The target was cytochrome c-552 from Deinococci. Its binding site combined helical segments with neighbouring loops, presenting both hydrophobic side chains and exposed backbone to a nanobody (VHH).

Target sequence: MRHKGWAYALAILGLGLSFAQTGQALYGQFCASCHQTNGQGLPKTFPPLAGHVQEILAQKDGRTYLMDVVLFGLQGAIQVKGQAYNGVMPAWGPQLKDDQIAAILNYLAQAFGNKPPKGFKPYTAAEVAKERAKKLTPDKVYALRKALKL

Starting nanobody: QVQLVESGGGLVQAGGSLRLSCAASRRVLSIYTMAWFRQAPGKEREFVAKIRWSDGSTTYGDSVKGRFTISRDKGKNTVYLQMDSLKPEDTAVYYCAAVAFVRFLGMIVPRLYWGQGTQVTVSS

Co-folded model of the target and the binder:
Amino acid sequence: MRHKGWAYALAILGLGLSFAQTGQALYGQFCASCHQTNGQGLPKTFPPLAGHVQEILAQKDGRTYLMDVVLFGLQGAIQVKGQAYNGVMPAWGPQLKDDQIAAILNYLAQAFGNKPPKGFKPYTAAEVAKERAKKLTPDKVYALRKALKL
Amino acid sequence: QVQLVESGGGLVQAGGSLRLSCAASRRVLSIYTMAWFRQAPGKEREFVAKIRWSDGSTTYGDSVKGRFTISRDKGKNTVYLQMDSLKPEDTAVYYCAAVAFVRFLGMIVPRLYWGQGTQVTVSS
């Protein structure tokens, strides 16, 4: 019996069966109450993610901004697809782990008819951890939003 | 469980008025916003009005601006919709919505809740 082959097979089975929540499942648990299961949001209340996440990710700093919204929240008046929204997106950084936030972001990048930009690389837990350390406020995230050409 | 209870719907003639109310259950920690939406048969759900709980600031849908007034009673966890100058086009099921902070998995999180709806019918 080869010790290497057996250990590898056991590790794969353990990983495959038990531990990752999908980005879709995490979205359903934490995000869909407001943004809806179809990502359409609610008029004048919760902005759509459908067709909007791709607009964000097409911007130079959009990748970082999208991560910051989930980590640190957002408040202030914004325009999304010609509609005004003025509410508060809560910070999820204190409540979700880095790999959970990465999973949600990766789901958003391709869910609801969004098409990730050319050369899009999946978010990683390490990338989320690095950004988390910046400890931005919702007002700083709002300033980043306003700098985007949306 | 958070529950929203609407009341005040009914039949009214064009040009008339109705007042809807919606009370949120006492299980909320706090209300962030309350809103009214409506849905006519075969149509998409339409935003009517919202009110931010802390400062009372309001937003109205274009089709109701100037005719409808949203208000709140913070002590009763209740939102109201005064509907004046009603038109047959206002005929719909009116839904109360609330974003409220609740305890979930040991955390305090905002959640969106919906009422069951109340029918408003405006006859010509």

Residues are numbered sequentially along each chain, not by an antibody scheme, and all substitutions were in the binder. Structures and binding changes alike came from a model's predictions rather than from measurements.

Initially, CDR3 contacted the target's helical residues Q29, F30, S33 and Q95 and its loop residues L42, F46, P90 and W92. CDR1 and CDR2 hydrogen-bonded to the target backbone at K44, N86 and V88, while framework aromatics covered target L42, P43 and K44.

## Step 1: P110→T/L112→Q

In CDR3, P110 rested on target P90, while L112 lay against target S33, L42 and F46 and hydrogen-bonded to S33 through its backbone. Per the model, P110→T/L112→Q probably lowered affinity greatly. The variant could not be placed reliably on the target. Polar side chains may have suited these largely hydrophobic surfaces poorly, although neither substitution was tested alone.

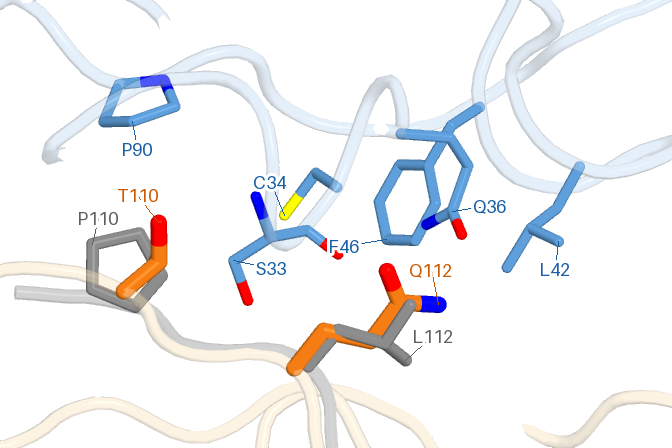
L112→Q/P110→T overlaid on the parent's pose near target S33, L42, F46 and P90, with old side chains gray, new ones orange and target residues blue. Here and below, any dashes link polar atoms that lie close in one sampled model; only those that persist from model to model count as bonds in the text.

## Step 2: F104→E/L112→P

F104 in CDR3 leaned on target Q29 and F30, and L112 spanned target S33, L42 and F46. With F104→E/L112→P, predicted binding came out far weaker than for the parent. No dependable binding geometry emerged. Proline lacks an amide hydrogen and restricts the backbone, so it may have disrupted the bond to target S33; a charge beside target F30 could also have contributed.

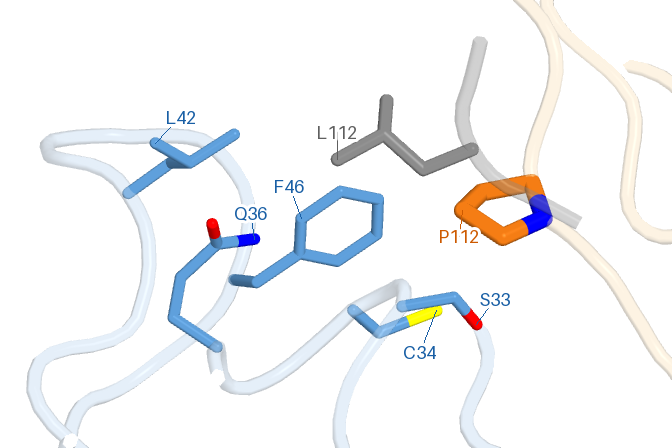
L112→P beside target S33, C34, L42 and F46.

## Step 3: F101→V/F104→Y

Of these CDR3 phenylalanines, F101 had no persistent target contact, whereas F104 met target Q29 and F30. The computed annotation for F101→V/F104→Y was affinity-enhancing, and the variant became the parent.

V101 likewise found no stable partner, and Y104 only grazed target Q29. Elsewhere, binder D62 gained a salt bridge to target K44, and binder V109 reached target Q95. The benefit may therefore have been indirect, through a shift in how the nanobody sat, and could not be assigned to either substitution.

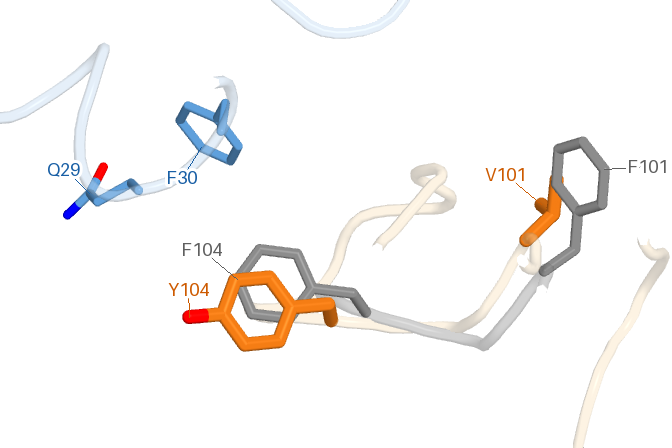
F104→Y/F101→V with target Q29 and F30.

## Step 4: Y104→F/M107→A

In the parent's CDR3, Y104 brushed target Q29, and M107 lay across target F30 and Q95. Introduced into this binder, Y104→F/M107→A was a predicted setback for binding. F104 retained the marginal contact, but A107 only skimmed target Q95. Binder V109 gained contact with target F30, apparently without replacing what the long, flexible methionine had supplied. Loss of the tyrosine hydroxyl may also have mattered.

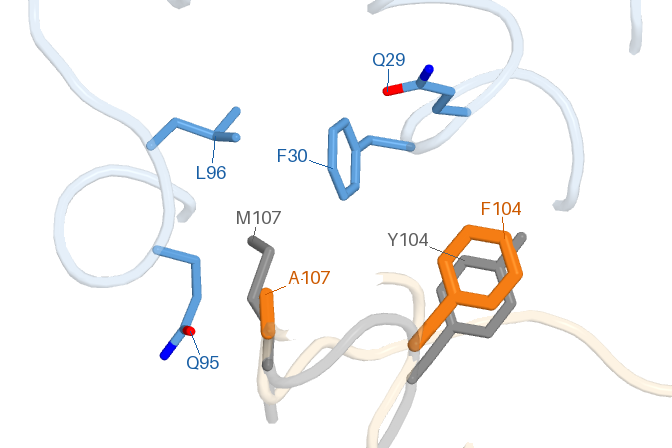
M107→A/Y104→F with target Q29, F30 and Q95.

## Step 5: Y104→F/L105→R

Binder Y104 lightly touched target Q29, and its neighbour L105 sat against target F30. According to the model, Y104→F/L105→R probably lowered affinity. F104 held no consistent contact, R105 just reached target Q29, and binder V109 again met target F30. Exchanging leucine for a charged residue plausibly weakened the hydrophobic cover of that ring, but Y104→F, shared with the previous step, remained another explanation.

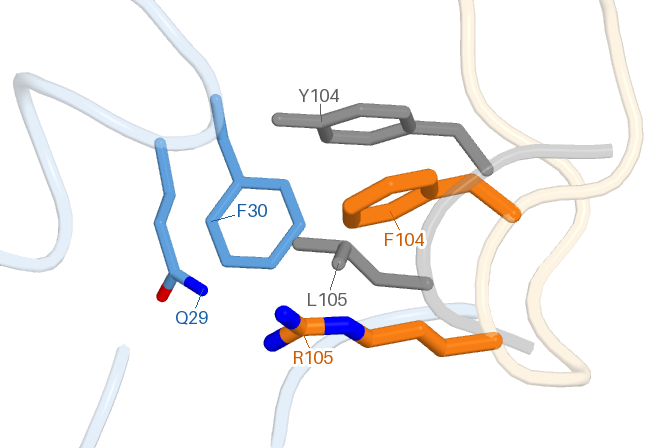
L105→R/Y104→F with target Q29 and F30.

## Step 6: T59→G/V109→D

T59 in CDR2 made glancing contact with target K44, while V109 in CDR3 nestled against target W92 and Q95. With T59→G/V109→D, modelled binding was much weaker than for the parent. The arrangement of the complex was left uncertain. Burying a carboxylate against tryptophan would be costly, and glycine could additionally have loosened CDR2.

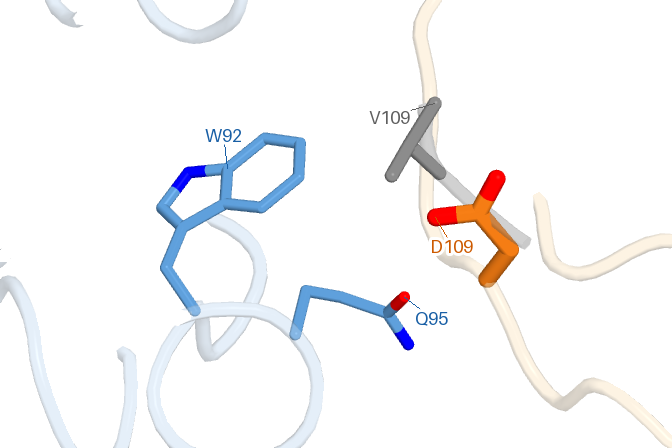
V109→D beside target W92 and Q95.

## Step 7: M107→S

Binder M107, which bridged target F30 and Q95, was next replaced alone. The prediction classed M107→S as affinity-reducing. Serine scarcely reached target Q95. Binder V109 traded target Q95 for F30, and binder L112 lost its contact with target C34. Consistent with the alanine variant, this suggested that position 107 needed a long nonpolar side chain, both to cover the target and to seat the adjacent loop.

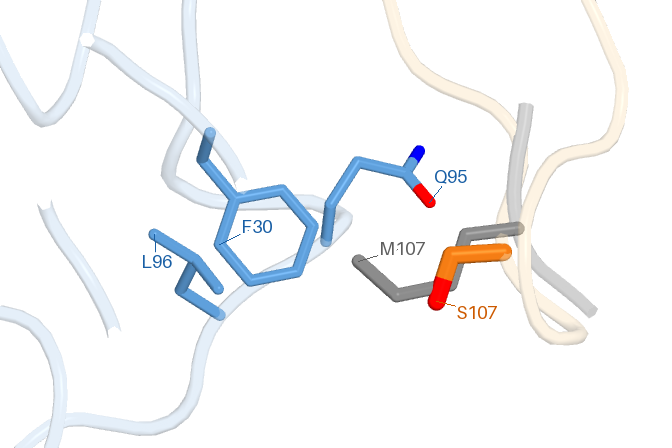
M107→S with target F30, Q95 and L96.

## Step 8: K50→R/R111→I

Both original residues hydrogen-bonded to the target backbone, K50 of CDR2 at K44 and N86, and R111 of CDR3 at Q29. In this binder, K50→R/R111→I was a severe setback for predicted binding. The model settled on no trustworthy complex. Isoleucine cannot form side-chain hydrogen bonds, and arginine, despite preserving the charge, may have been too bulky for the lysine's position.

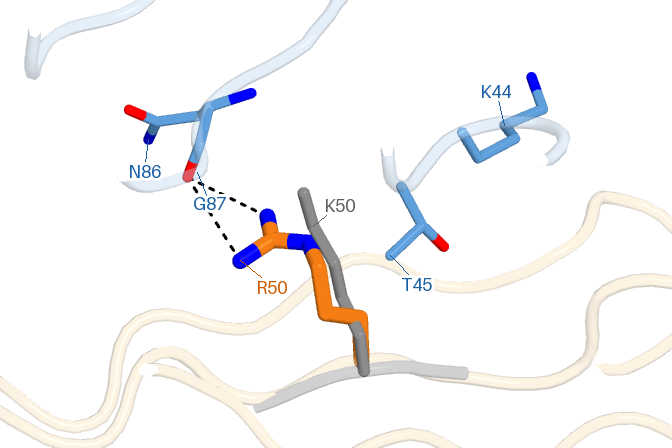
K50→R with target K44, T45, N86 and G87.

## Step 9: R52→Y

R52 in CDR2 had only faint contact with target N86 and V88. Per the model, R52→Y probably reduced affinity sharply. Y52 formed a hydrogen bond to the backbone of target N86, while the salt bridge between binder D62 and target K44 disappeared. Arginine's charge or flexibility may have suited this loop better than a rigid ring, but the contacts did not readily explain so large a loss.

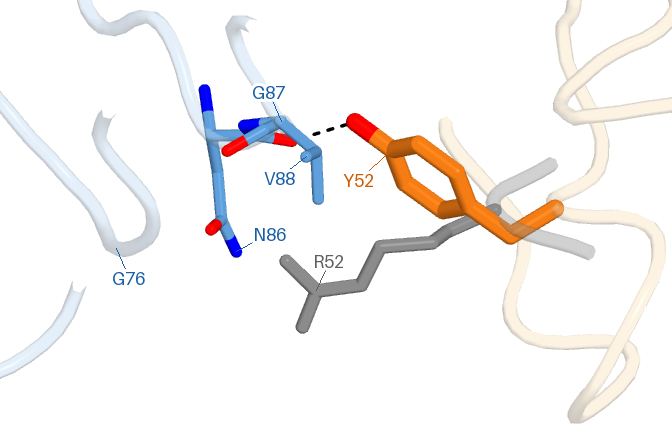
R52→Y with target N86, G87 and V88.

## Step 10: Y32→V/K50→Y

Y32 in CDR1 lay on target P90, and binder K50 bonded to the backbone of target K44 and N86. With Y32→V/K50→Y, computed binding came out weaker than for the parent.

V32 contacted target V88 and P90. Y50 pressed against target N86 and G87 and bonded to their backbone, but no longer to K44. Binder R52 gained contacts with target Q75 and V88 and a hydrogen bond to the N86 backbone. These additions apparently did not offset losing the lysine's charge or its link to target K44.

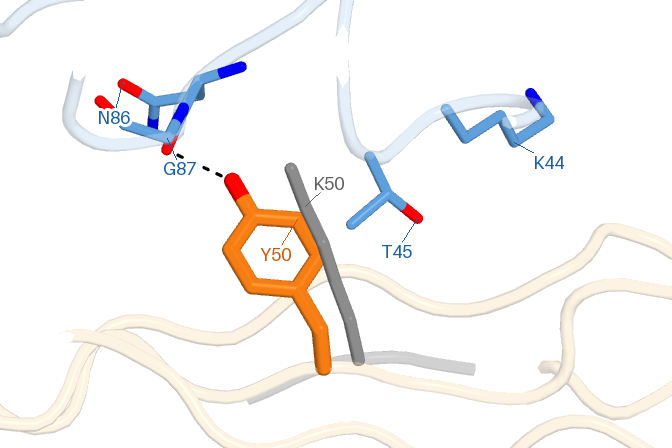
K50→Y with target K44, T45, N86 and G87.

## Step 11: Y32→V

Binder Y32, resting on target P90, was now substituted with K50 retained. The computed annotation for Y32→V was affinity-enhancing, and this variant became the parent. V32 settled against target V88, suggesting that a compact aliphatic group fitted this nonpolar loop surface better than tyrosine. The salt bridge from binder D62 to target K44 was lost, so it appeared dispensable. The comparison also implicated K50→Y in the preceding decline.

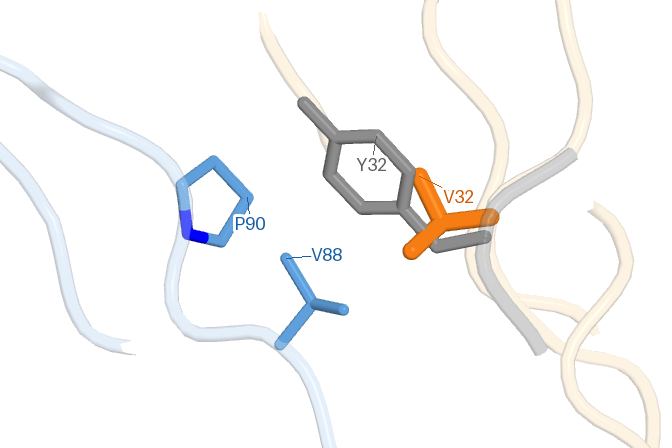
Y32→V beside target V88 and P90.

## Step 12: V99→A/P110→L

Within CDR3, V99 abutted target F46, and P110 contacted target P90 and W92. Introduced together, V99→A/P110→L gave a predicted improvement in binding and were carried forward. A99 only brushed target F46, L110 lay against target P90, and binder V109 lost contact with target Q95. The contacts alone did not account for the gain. A smaller residue at 99 and a freer backbone at 110 may have let the loop sit more comfortably.

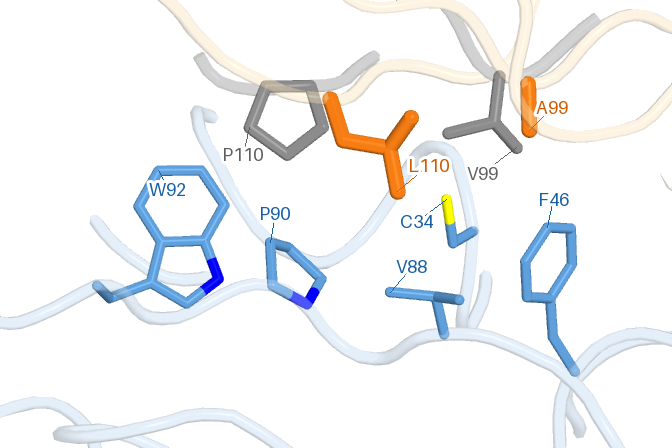
P110→L/V99→A with target F46, P90 and W92.

## Step 13: T59→A/A99→V

In the new parent, T59 had no lasting target contact, and A99 grazed target F46. The model indicated that T59→A/A99→V probably lowered affinity greatly. A59 remained unengaged, while V99 restored packing against target F46. Closer contact was thus no guarantee of benefit. Valine may have crowded a loop now carrying L110, although a structural role for T59 could not be excluded.

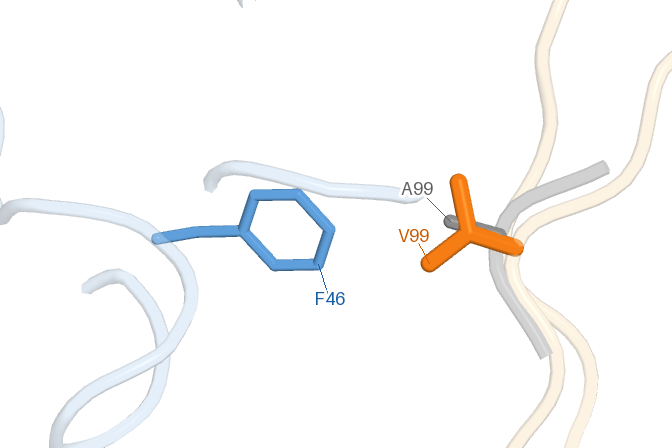
A99→V beside target F46.

## Step 14: T59→Q/R111→S

Binder T59 lacked a regular partner, whereas R111 hydrogen-bonded to the backbone of target Q29. With T59→Q/R111→S, expected binding was far weaker than for the parent. No reliable placement was obtained. Serine was probably too short to reach the same backbone. Both replacements of R111 had now accompanied large losses, though each came with a second substitution.

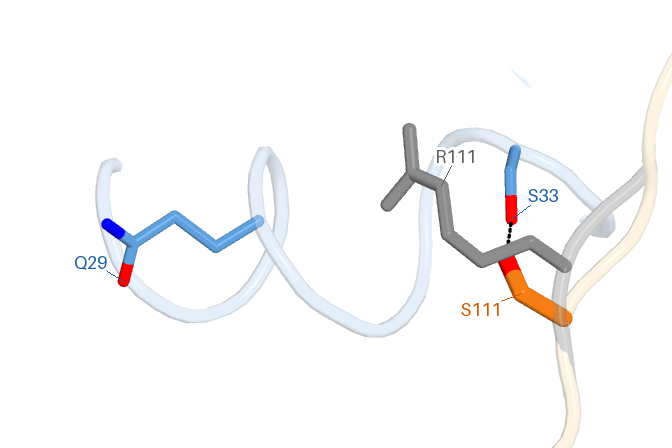
R111→S with target Q29 and S33.

## Step 15: L110→I

Binder L110 rested against target P90. The computed annotation for L110→I was strongly affinity-reducing. I110 met the same residue, so the contacts offered no explanation. Isoleucine branches next to the backbone, as did the threonine in step 1, and this shape may have fitted the loop less well than leucine or proline.

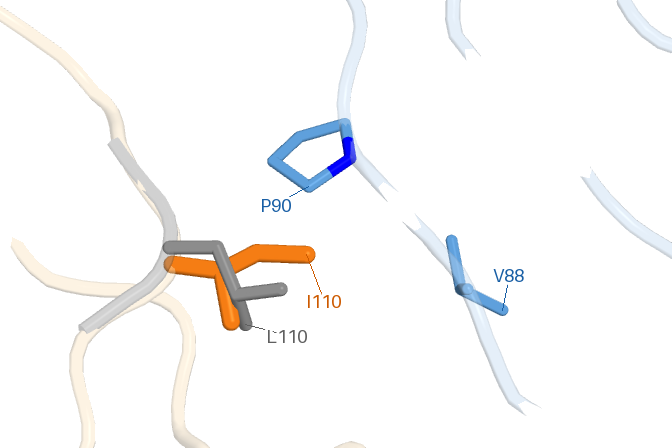
L110→I beside target V88 and P90.

## Final design and target preferences

The best design came from step 12 and carried Y32→V/V99→A/F101→V/F104→Y/P110→L. Its interface was confidently modelled, and its predicted binding was far better than that of the starting nanobody.

Final sequence: QVQLVESGGGLVQAGGSLRLSCAASRRVLSIVTMAWFRQAPGKEREFVAKIRWSDGSTTYGDSVKGRFTISRDKGKNTVYLQMDSLKPEDTAVYYCAAAAVVRYLGMIVLRLYWGQGTQVTVSS

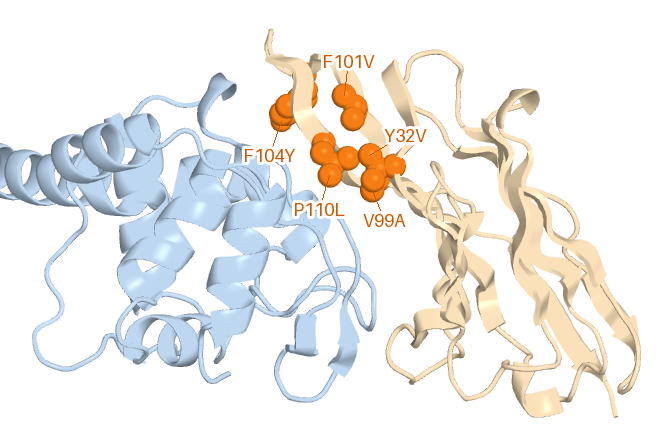
The final complex, with the target pale blue, the binder pale orange and side chains differing from the start as orange spheres.

The predictions favored a largely hydrophobic CDR3, with Y104 and a long M107 on target F30, L105 on target Q29, V109 on target W92, and L112 across target S33, C34 and F46. Shape mattered as well: valine was preferred to tyrosine at binder position 32, facing target V88, and leucine to isoleucine at 110, facing target P90. Binder A99, V101 and Y104 were supported only by paired substitutions. Framework F37, F47 and W114 covered target L42 to K44 but were never varied.

Around this packing, the predictions favored long, basic hydrogen-bond donors, with binder K50, R52 and R111 reaching the target backbone at K44, N86 and Q29, respectively. The binder's own backbone at I108 and L112 bonded to target Q95 and S33. The clearest changes to avoid were tyrosine at binder positions 50 or 52, a short residue at 107 and isoleucine at 110. Paired substitutions also argued, less directly, against charged or polar replacements at CDR3's aliphatic contacts, proline at 112 and removal of R111.